# A nanobody against a SnoaL-like domain, one side chain at a time

A glutamate on a helix of our target has all three binding loops of a nanobody gathered around it. The target is a SnoaL-like domain-containing protein from Alphaproteobacteria. Every structure and outcome here is a computed prediction, with no affinity measurement behind it.

The target sequence: MARRNPGDRRKDAPVNSAVRPRGVTVQLLEDIGAAFNRHDIDAIIGFFAEDGEFDNARGPEIFGRRHTGKAELRAFFGELMAALPDIQWHAIDNRVDGDKGYSQWHRQATLPDGTVQDWLGLDIFTFKDGLIAKKDTYFKIVE

The starting nanobody: EVQLVESGGGVVQPGGSLRLSCVASRIDVSTKSMAWYRQTPGNQRDWLATIFHDGDLEYADSVKGRFTVSRDNAKNTVYLQMNSLRPEDTALYYCRDIFDDYWGQGTLVTVSS

Structure prediction before any mutation:
């Protein structure tokens, strides 16, 4: 499986991740999903605004559990990918409406006990200046 | 169940140093991204430093060069070494397990002339 990092050959330094599409497009959602599927933590974090929020589907609040800012996001997503090294989000549909994006997917992973997780999920993105201001995640949890 | 217990706070003069400790129970700090935050009354908690699950380090600009985060896996403890302290560093300091969102109760640092 080709990894984005070795095959990307981007000529620019990470600073060029700041030159992002002005508009919210389906291609942007696809690029975000691809970064998650490559486990490319630097690319993932680069899509977020400096104070961007992630609302995890599980947590003690009505919005789940909120992580704010790039340091927290890097810690959360990096630990998730280390814990579930084969985790993948297989796209079902991507839609945009103004500064909102909607990504529907299957999340598949092998848990430490060997159980295979396969959940339908949805991200509702809110963008500001082409960056993720909020990633609001929902699951259909198979019990 | 999970507990994070901070200690090492106190009163110190400007330019002084303190080392804060965060002793964890029921989690293994060697596999976690652990962070330090601080809070003044009436304000949100401000992120200061993270030691990531893979050992990488990151610091807020306001403390870079003055504060150092580290951990001792044998003691299941995370440290914040604070040097060149300033009056604006006066705050309640918290340790956090970012992924699972566990917080300690805090330890007070007062920097006053």
């Amino acid at each position: 499986m080709a990894r984005r990092n070795p095959g990307d050959r981007r000529k620019d330094a990470p600073v060029n991740s700041a030159v992002r599409p002005r508009g919210v497009t389906v291609q942007l959602l696809e690029d975000i999903g691809a970064a998650f599927n490559r486990h490319d933590i630097d690319a993932i974090i680069g899509f977020f605004a400096e104070d961007g929020e992630f609302d995890n589907a599980r947590g003690p609040e009505i919005f789940g559990r909120r992580h704010t800012g790039k340091a927290e996001l890097r810690a959360f997503f990096g630990e998730l990918m280390a814990a579930l090294p084969d985790i993948q989000w297989h796209a079902i549909d991507n839609r945009v409406d103004g500064d909102k994006g909607y990504s529907q997917w299957h999340r598949q992973a092998t848990l430490p006990d060997g159980t295979v997780q396969d959940w339908l999920g949805l991200d509702i993105f809110t963008f500001k200046d082409g960056l993720i201001a909020k990633k609001d995640t929902y699951f259909k949890i198979v019990e | 169940e999970v507990q994070l217990v901070e200690s090492g706070g106190g009163v110190v003069q400007p330019g002084g140093s303190l080392r804060l400790s965060c002793v964890a129970s029921r989690i293994d700090v060697s596999t976690k991204s652990m962070a330090w935050y601080r809070q003044t009354p009436g304000n949100q908690r401000d992120w200061l430093a993270t030691i990531f699950h893979d050992g990488d380090l990151e610091y807020a600009d306001s403390v870079k060069g003055r504060f150092t985060v580290s951990r001792d896996n044998a003691k299941n403890t995370v440290y914040l070494q604070m040097n060149s302290l300033r009056p604006e560093d006066t705050a309640l300091y918290y340790c956090r397990d970012i992924f699972d969102d566990y917080w300690g109760q805090g330890t007070l640092v007062t920097v006053s002339s």

Residues are numbered sequentially along each chain, without an antibody numbering scheme. Our glutamate is the target's Glu79, part of a helical surface running from Ala71 to Ala82, with Arg65 on a strand nearby. On the binder, Lys32 and Ser33 in CDR1, His53 in CDR2 and Phe99 in CDR3 all meet it. Each round makes one change to the binder and compares the result with the best design so far.

## 1. p.Leu57Thr

We begin with p.Leu57Thr in CDR2, which ranks better and is carried forward. Neither leucine nor threonine keeps a steady hold on any target residue, so the contacts do not explain the gain. A smaller, more polar side chain may simply suit this part of the nanobody.

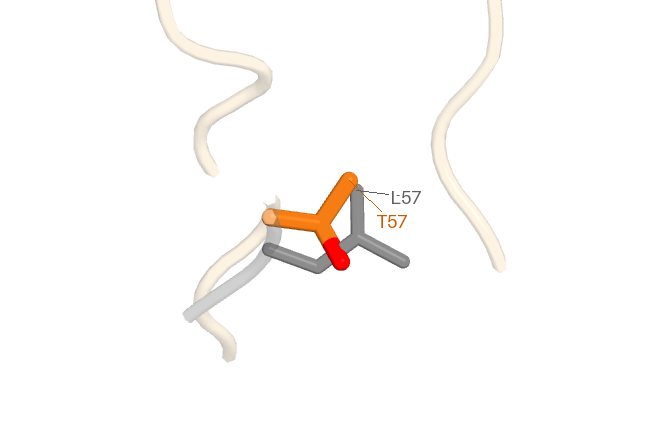
The change p.Leu57Thr, with the old side chain gray and the new one orange; target residues, blue in the close-ups, are too distant to appear here. Each close-up shows one of several predicted models, with close polar atoms joined by dashes; the discussion ignores those that don't recur across predictions.

## 2. p.His53Tyr

Also in CDR2, p.His53Tyr increases predicted affinity, and we keep it. Histidine lies against the target's Gly78 and Glu79 and forms a hydrogen bond to the Gly78 backbone. Tyrosine gives up that bond but covers both residues and reaches Ala82. Elsewhere, the binder's Trp47 leaves the target's Ala71. Glycine and alanine leave a flat patch on a helix, and a broader ring plausibly covers it better.

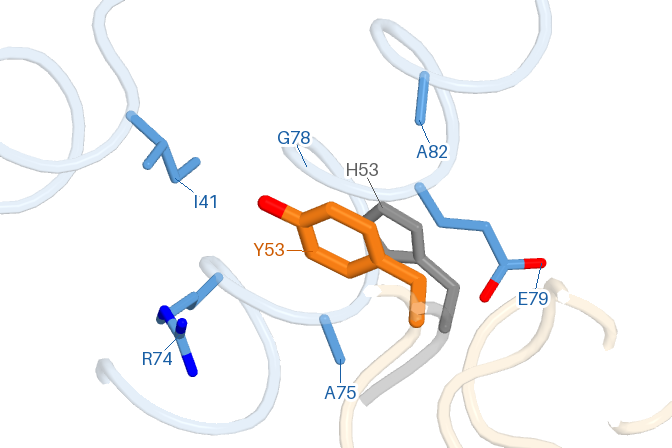
The change p.His53Tyr beside target residues Gly78, Glu79 and Ala82.

## 3. p.Tyr53Arg

At the same position, p.Tyr53Arg ranks far worse. Arginine retains only Ala82 and forms no salt bridge with the target's Glu79. The binder's Lys32 also stops lying against Glu79, and its Asp100 comes close to that like charge. Trp47 regains Ala71 and the binder's Glu58 pairs with the target's Arg74, but these evidently cannot make up the loss. Tyrosine stays.

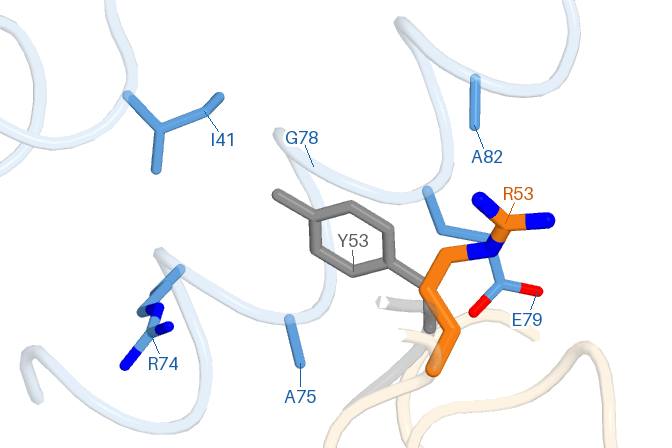
The change p.Tyr53Arg with target residues Gly78, Glu79 and Ala82.

## 4. p.Phe52Asn

One residue earlier in CDR2, p.Phe52Asn is superior by the score and joins the best design so far. Phenylalanine rests against the target's Ala71, Arg74 and Ala75, whereas asparagine only grazes Arg74 and Ala75. The framework's Trp47, meanwhile, returns to Ala71. Less contact at one position can therefore go with a better ranking, perhaps because a compact residue lets its neighbors settle.

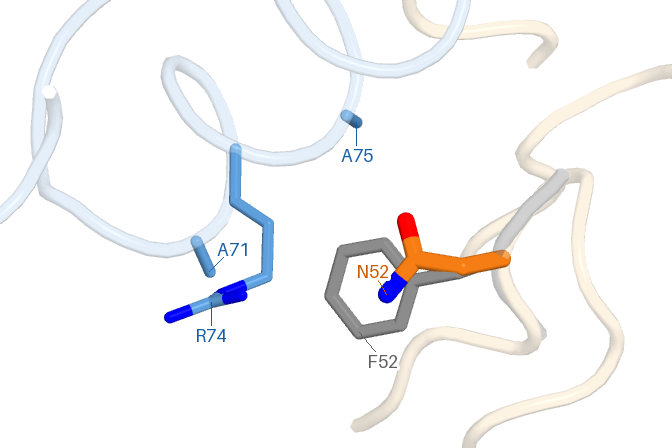
The change p.Phe52Asn facing target residues Ala71, Arg74 and Ala75.

## 5. p.Tyr53Asn

With p.Tyr53Asn, predicted affinity decreases. Where tyrosine covers the target's Gly78, Glu79 and Ala82, asparagine merely brushes them, and the binder's Asp100 again approaches Glu79. The small amide that suits position 52 seems too slight for the patch next door, so we retain tyrosine.

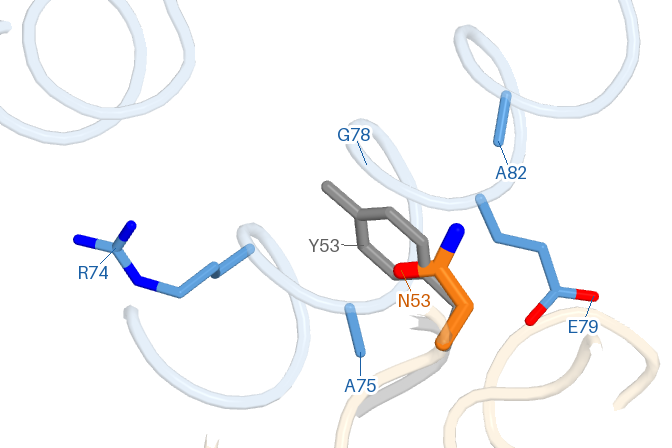
The change p.Tyr53Asn near target residues Gly78, Glu79 and Ala82.

## 6. p.Asp101Glu

Moving to CDR3, p.Asp101Glu ranks lower and is set aside. Aspartate both touches the target's Arg65 and forms a salt bridge with it. Glutamate still touches it but loses the bridge, while the binder's Asp100 ends up near Glu79. The charge is unchanged, so the extra methylene probably puts the carboxylate in the wrong place.

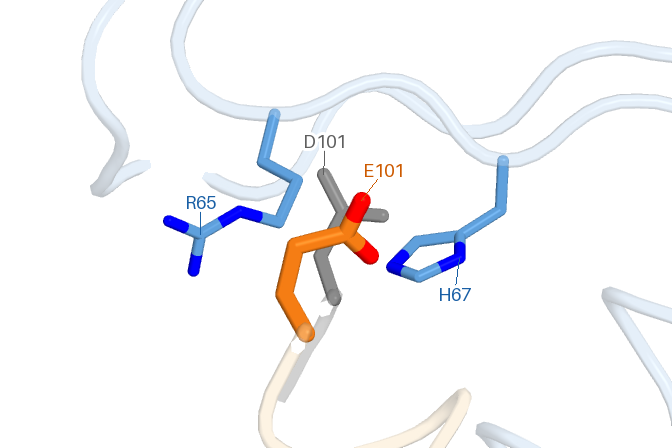
The change p.Asp101Glu with target residues Arg65 and His67.

## 7. p.Asp101Ala

The change p.Asp101Ala is predicted to be severely damaging. Alanine has no carboxylate to offer the target's Arg65, and the nanobody can no longer be placed reliably on the target, so we cannot describe new contacts. Together with the glutamate result, this suggests that both the charge and the length of Asp101 matter. We keep it.

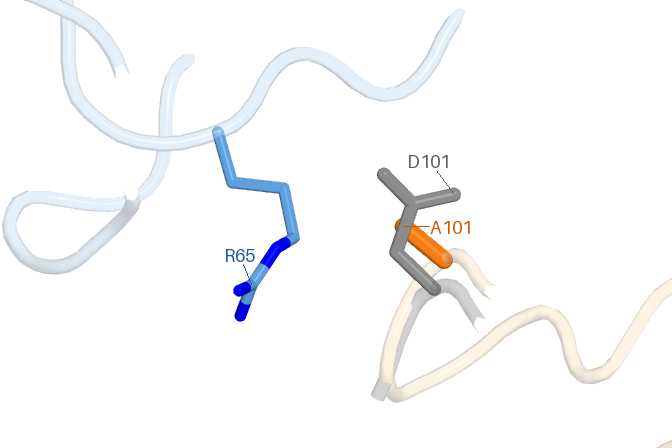
The change p.Asp101Ala beside the target's Arg65.

## 8. p.Ser33Phe

In CDR1, p.Ser33Phe ranks far lower and is dropped. Serine sits against the target's Ala75, with its backbone hydrogen-bonded to Glu79. With phenylalanine, the modelled arrangement becomes uncertain. A backbone this close to the helix probably leaves no room for a ring.

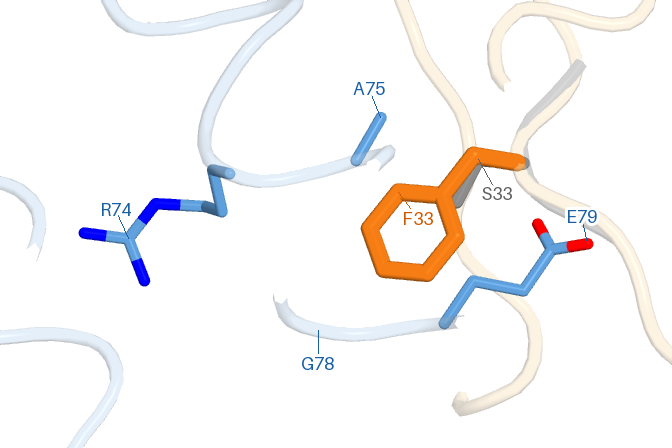
The change p.Ser33Phe, laid onto the earlier design's pose, with target residues Ala75 and Glu79.

## 9. p.Ile98Glu

Predicted affinity decreases sharply with p.Ile98Glu in CDR3. Isoleucine nestles against the target's Glu72 and Ala75, while the variant yields no dependable binding geometry. A likely reason is that it replaces a hydrophobic contact with a negative charge right beside the target's own acid. Isoleucine remains.

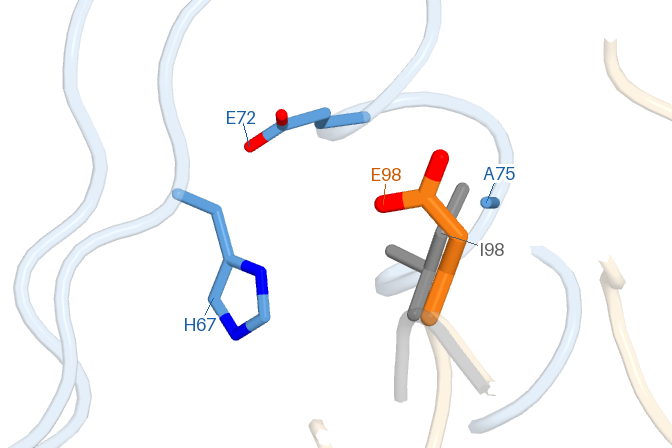
The change p.Ile98Glu, laid onto the earlier design's pose, with target residues His67, Glu72 and Ala75.

## 10. p.Phe99Leu

Next along CDR3, p.Phe99Leu is far inferior by the score, and we discard it. Phenylalanine contacts the target's Phe76, Glu79 and Leu80. Leucine keeps Phe76 and Glu79 but falls short of Leu80. Being hydrophobic is apparently not enough here, and the reach and flat face of the ring may both count.

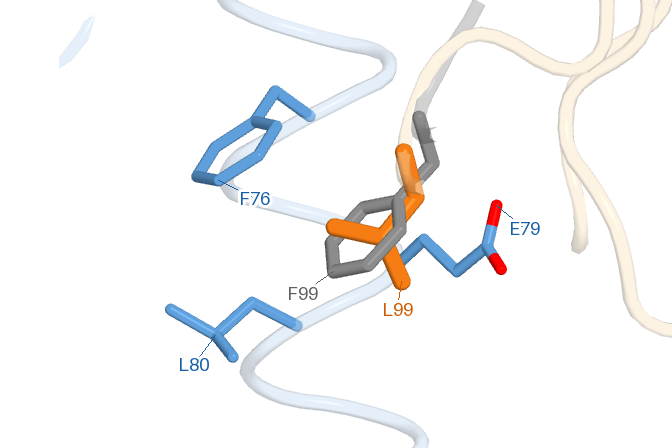
The change p.Phe99Leu against target residues Phe76, Glu79 and Leu80.

## 11. p.Lys32Tyr

Back in CDR1, p.Lys32Tyr ranks much worse. Lysine lies along the target's Glu79 and forms a salt bridge with it. Tyrosine cannot supply that positive charge, and the prediction no longer settles on a trustworthy complex. Lost charge and added bulk could both contribute, and lysine stays.

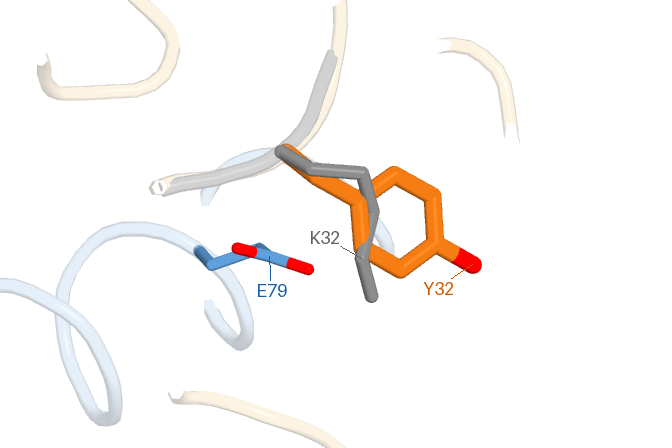
The change p.Lys32Tyr, laid onto the earlier design's pose, beside the target's Glu79.

## 12. p.Ser33Asp

The change p.Ser33Asp brings a large decrease in predicted affinity and is not kept. Serine's fit against the target's Ala75 and Glu79 gives way to a complex too uncertain to interpret. Aspartate is much smaller than phenylalanine, but it is still larger than serine, and it would put a negative charge close to Glu79.

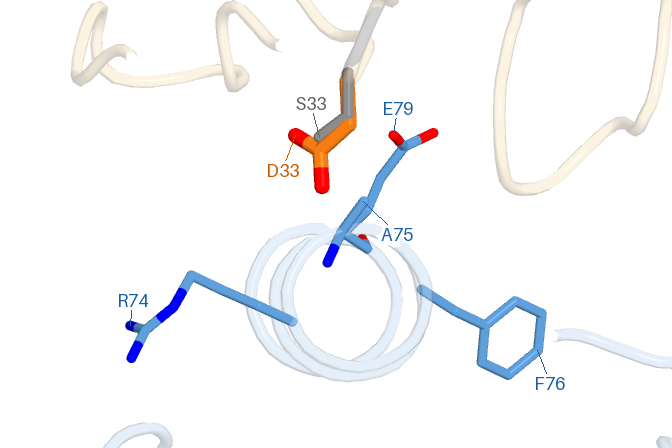
The change p.Ser33Asp, laid onto the earlier design's pose, with target residues Ala75 and Glu79.

## 13. p.Asn52Met

In CDR2, p.Asn52Met is inferior by the score. Methionine makes fuller contact with the target's Arg74 and Ala75 than asparagine does, but the framework's Tyr37 loses its hydrogen bond to the target's Glu72. As with phenylalanine, a larger hydrophobic residue here seems to come at a cost to framework contacts. We stay with asparagine.

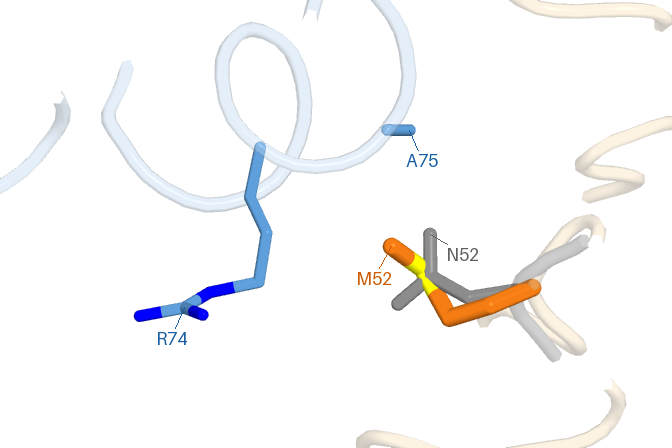
The change p.Asn52Met facing target residues Arg74 and Ala75.

## 14. p.Lys32Arg

The change p.Lys32Arg in CDR1 ranks lower, so lysine is retained. Arginine preserves the salt bridge with the target's Glu79 but loses the snug side-chain contact. It fares better than tyrosine did, which suggests that charge does much of the work and lysine's shape adds to it.

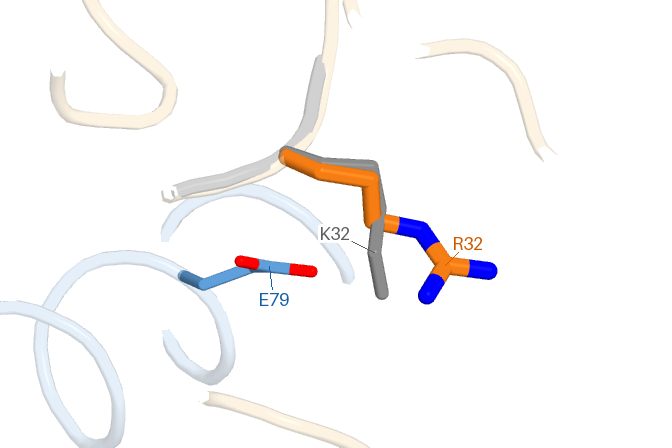
The change p.Lys32Arg beside the target's Glu79.

## 15. p.Phe99Ser

In CDR3, p.Phe99Ser ranks worse and is left behind. Serine touches the target's Ala75 and Phe76 and hydrogen-bonds to Glu79, but it misses Leu80. The binder's Asp100 gains a backbone hydrogen bond to the target's Arg65. Against that, Tyr37 loses its bond to Glu72, Trp47 leaves Ala71, and Asp101 no longer rests against Arg65. The new polar contacts may explain why serine costs less than leucine.

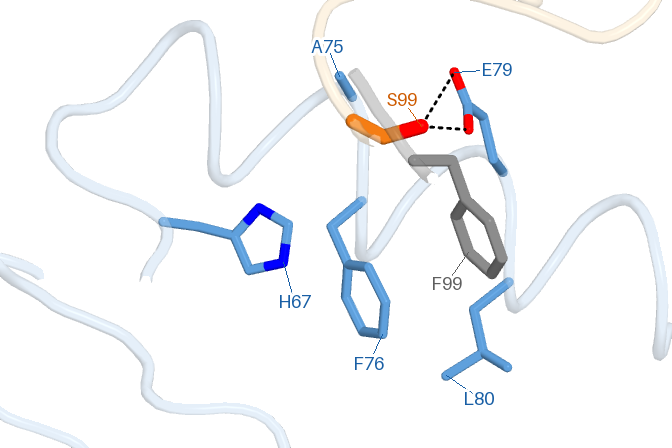
The change p.Phe99Ser with target residues Ala75, Phe76, Glu79 and Leu80.

## 16. p.Ser33Leu

For p.Ser33Leu in CDR1, the prediction is heavy damage. Serine tucks in by the target's Ala75 and Glu79, whereas the leucine variant has no reliable placement. Aromatic, acidic and aliphatic replacements have now all ranked far lower. All are larger than serine, so crowding is the simplest inference, and serine stays.

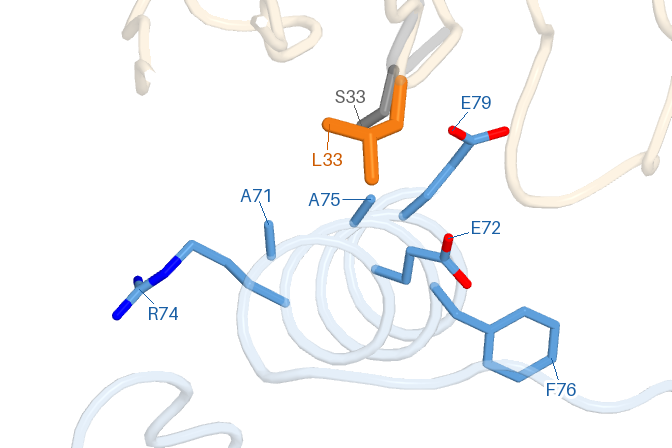
The change p.Ser33Leu, laid onto the earlier design's pose, with target residues Ala75, Phe76 and Glu79.

## 17. p.Phe99Val

With p.Phe99Val in CDR3, the design ranks far lower, and phenylalanine is kept. Valine meets the target's Ala75, Phe76 and Glu79. On the binder, Ser33 adds a hydrogen bond to Glu79 and Asp100 a backbone bond to Arg65, while Asp101 loses its close fit to Arg65. Every replacement for Phe99 misses the target's Leu80, which points to the ring's reach, although that alone does not explain their differing penalties.

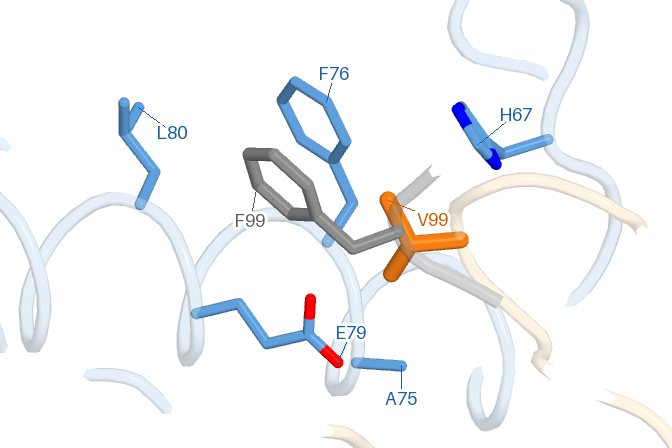
The change p.Phe99Val with target residues Ala75, Phe76, Glu79 and Leu80.

## 18. p.Tyr53Leu

In CDR2, p.Tyr53Leu decreases predicted affinity and is not adopted. Leucine keeps tyrosine's contact with the target's Glu79 but loses Gly78 and Ala82, and the binder's Asp100 once more sits near Glu79. Of the residues tried here, only tyrosine lies firmly across the whole patch, which may be why it ranks highest.

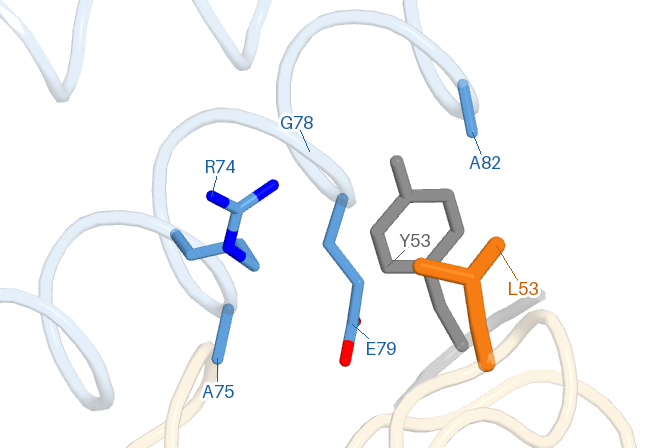
The change p.Tyr53Leu near target residues Gly78, Glu79 and Ala82.

## The resulting design

The best design overall comes from round 4 and carries p.Leu57Thr, p.His53Tyr and p.Phe52Asn, all in CDR2. It ranks far better than the starting nanobody, and its interface is predicted with confidence.

Its sequence: EVQLVESGGGVVQPGGSLRLSCVASRIDVSTKSMAWYRQTPGNQRDWLATINYDGDTEYADSVKGRFTVSRDNAKNTVYLQMNSLRPEDTALYYCRDIFDDYWGQGTLVTVSS

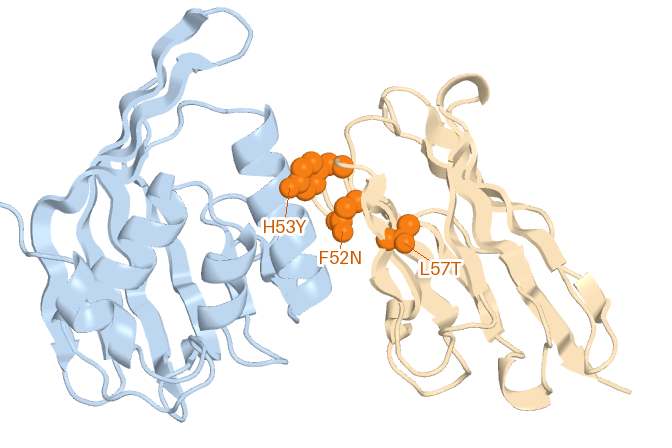
The whole final complex, with the target pale blue, the binder pale orange and the side chains that differ from the start shown as orange spheres.

## What this target wants from a binder

The predictions favor a close fit around the target's Glu79: lysine at binder position 32 for a salt bridge, a small serine at 33, and aromatic rings on either side. Tyr53 covers the target's Gly78 through Ala82, and Phe99 reaches its Phe76 and Leu80. They also favor hydrophobic Ile98 against the target's Glu72 and Ala75, and the short acid Asp101 paired with its Arg65. In CDR2, compact polar residues are preferred at 52 and 57, though contacts do not explain the latter.

The modelled interface also has the binder's Tyr37 and Arg96 engaging the target's Glu72, Trp47 against Ala71, and Glu58 paired with Arg74. These binder positions are untested, as is Asp97, which remains near the like charge of Glu79.

The predictions argue against added bulk at 33, large hydrophobic residues at 52, an acid at 98, and removing the ring at 53 or 99. Even changes that preserve charge at 32 and 101 rank lower, so a binder here is expected to need the right length and shape of side chain as well as the right charge.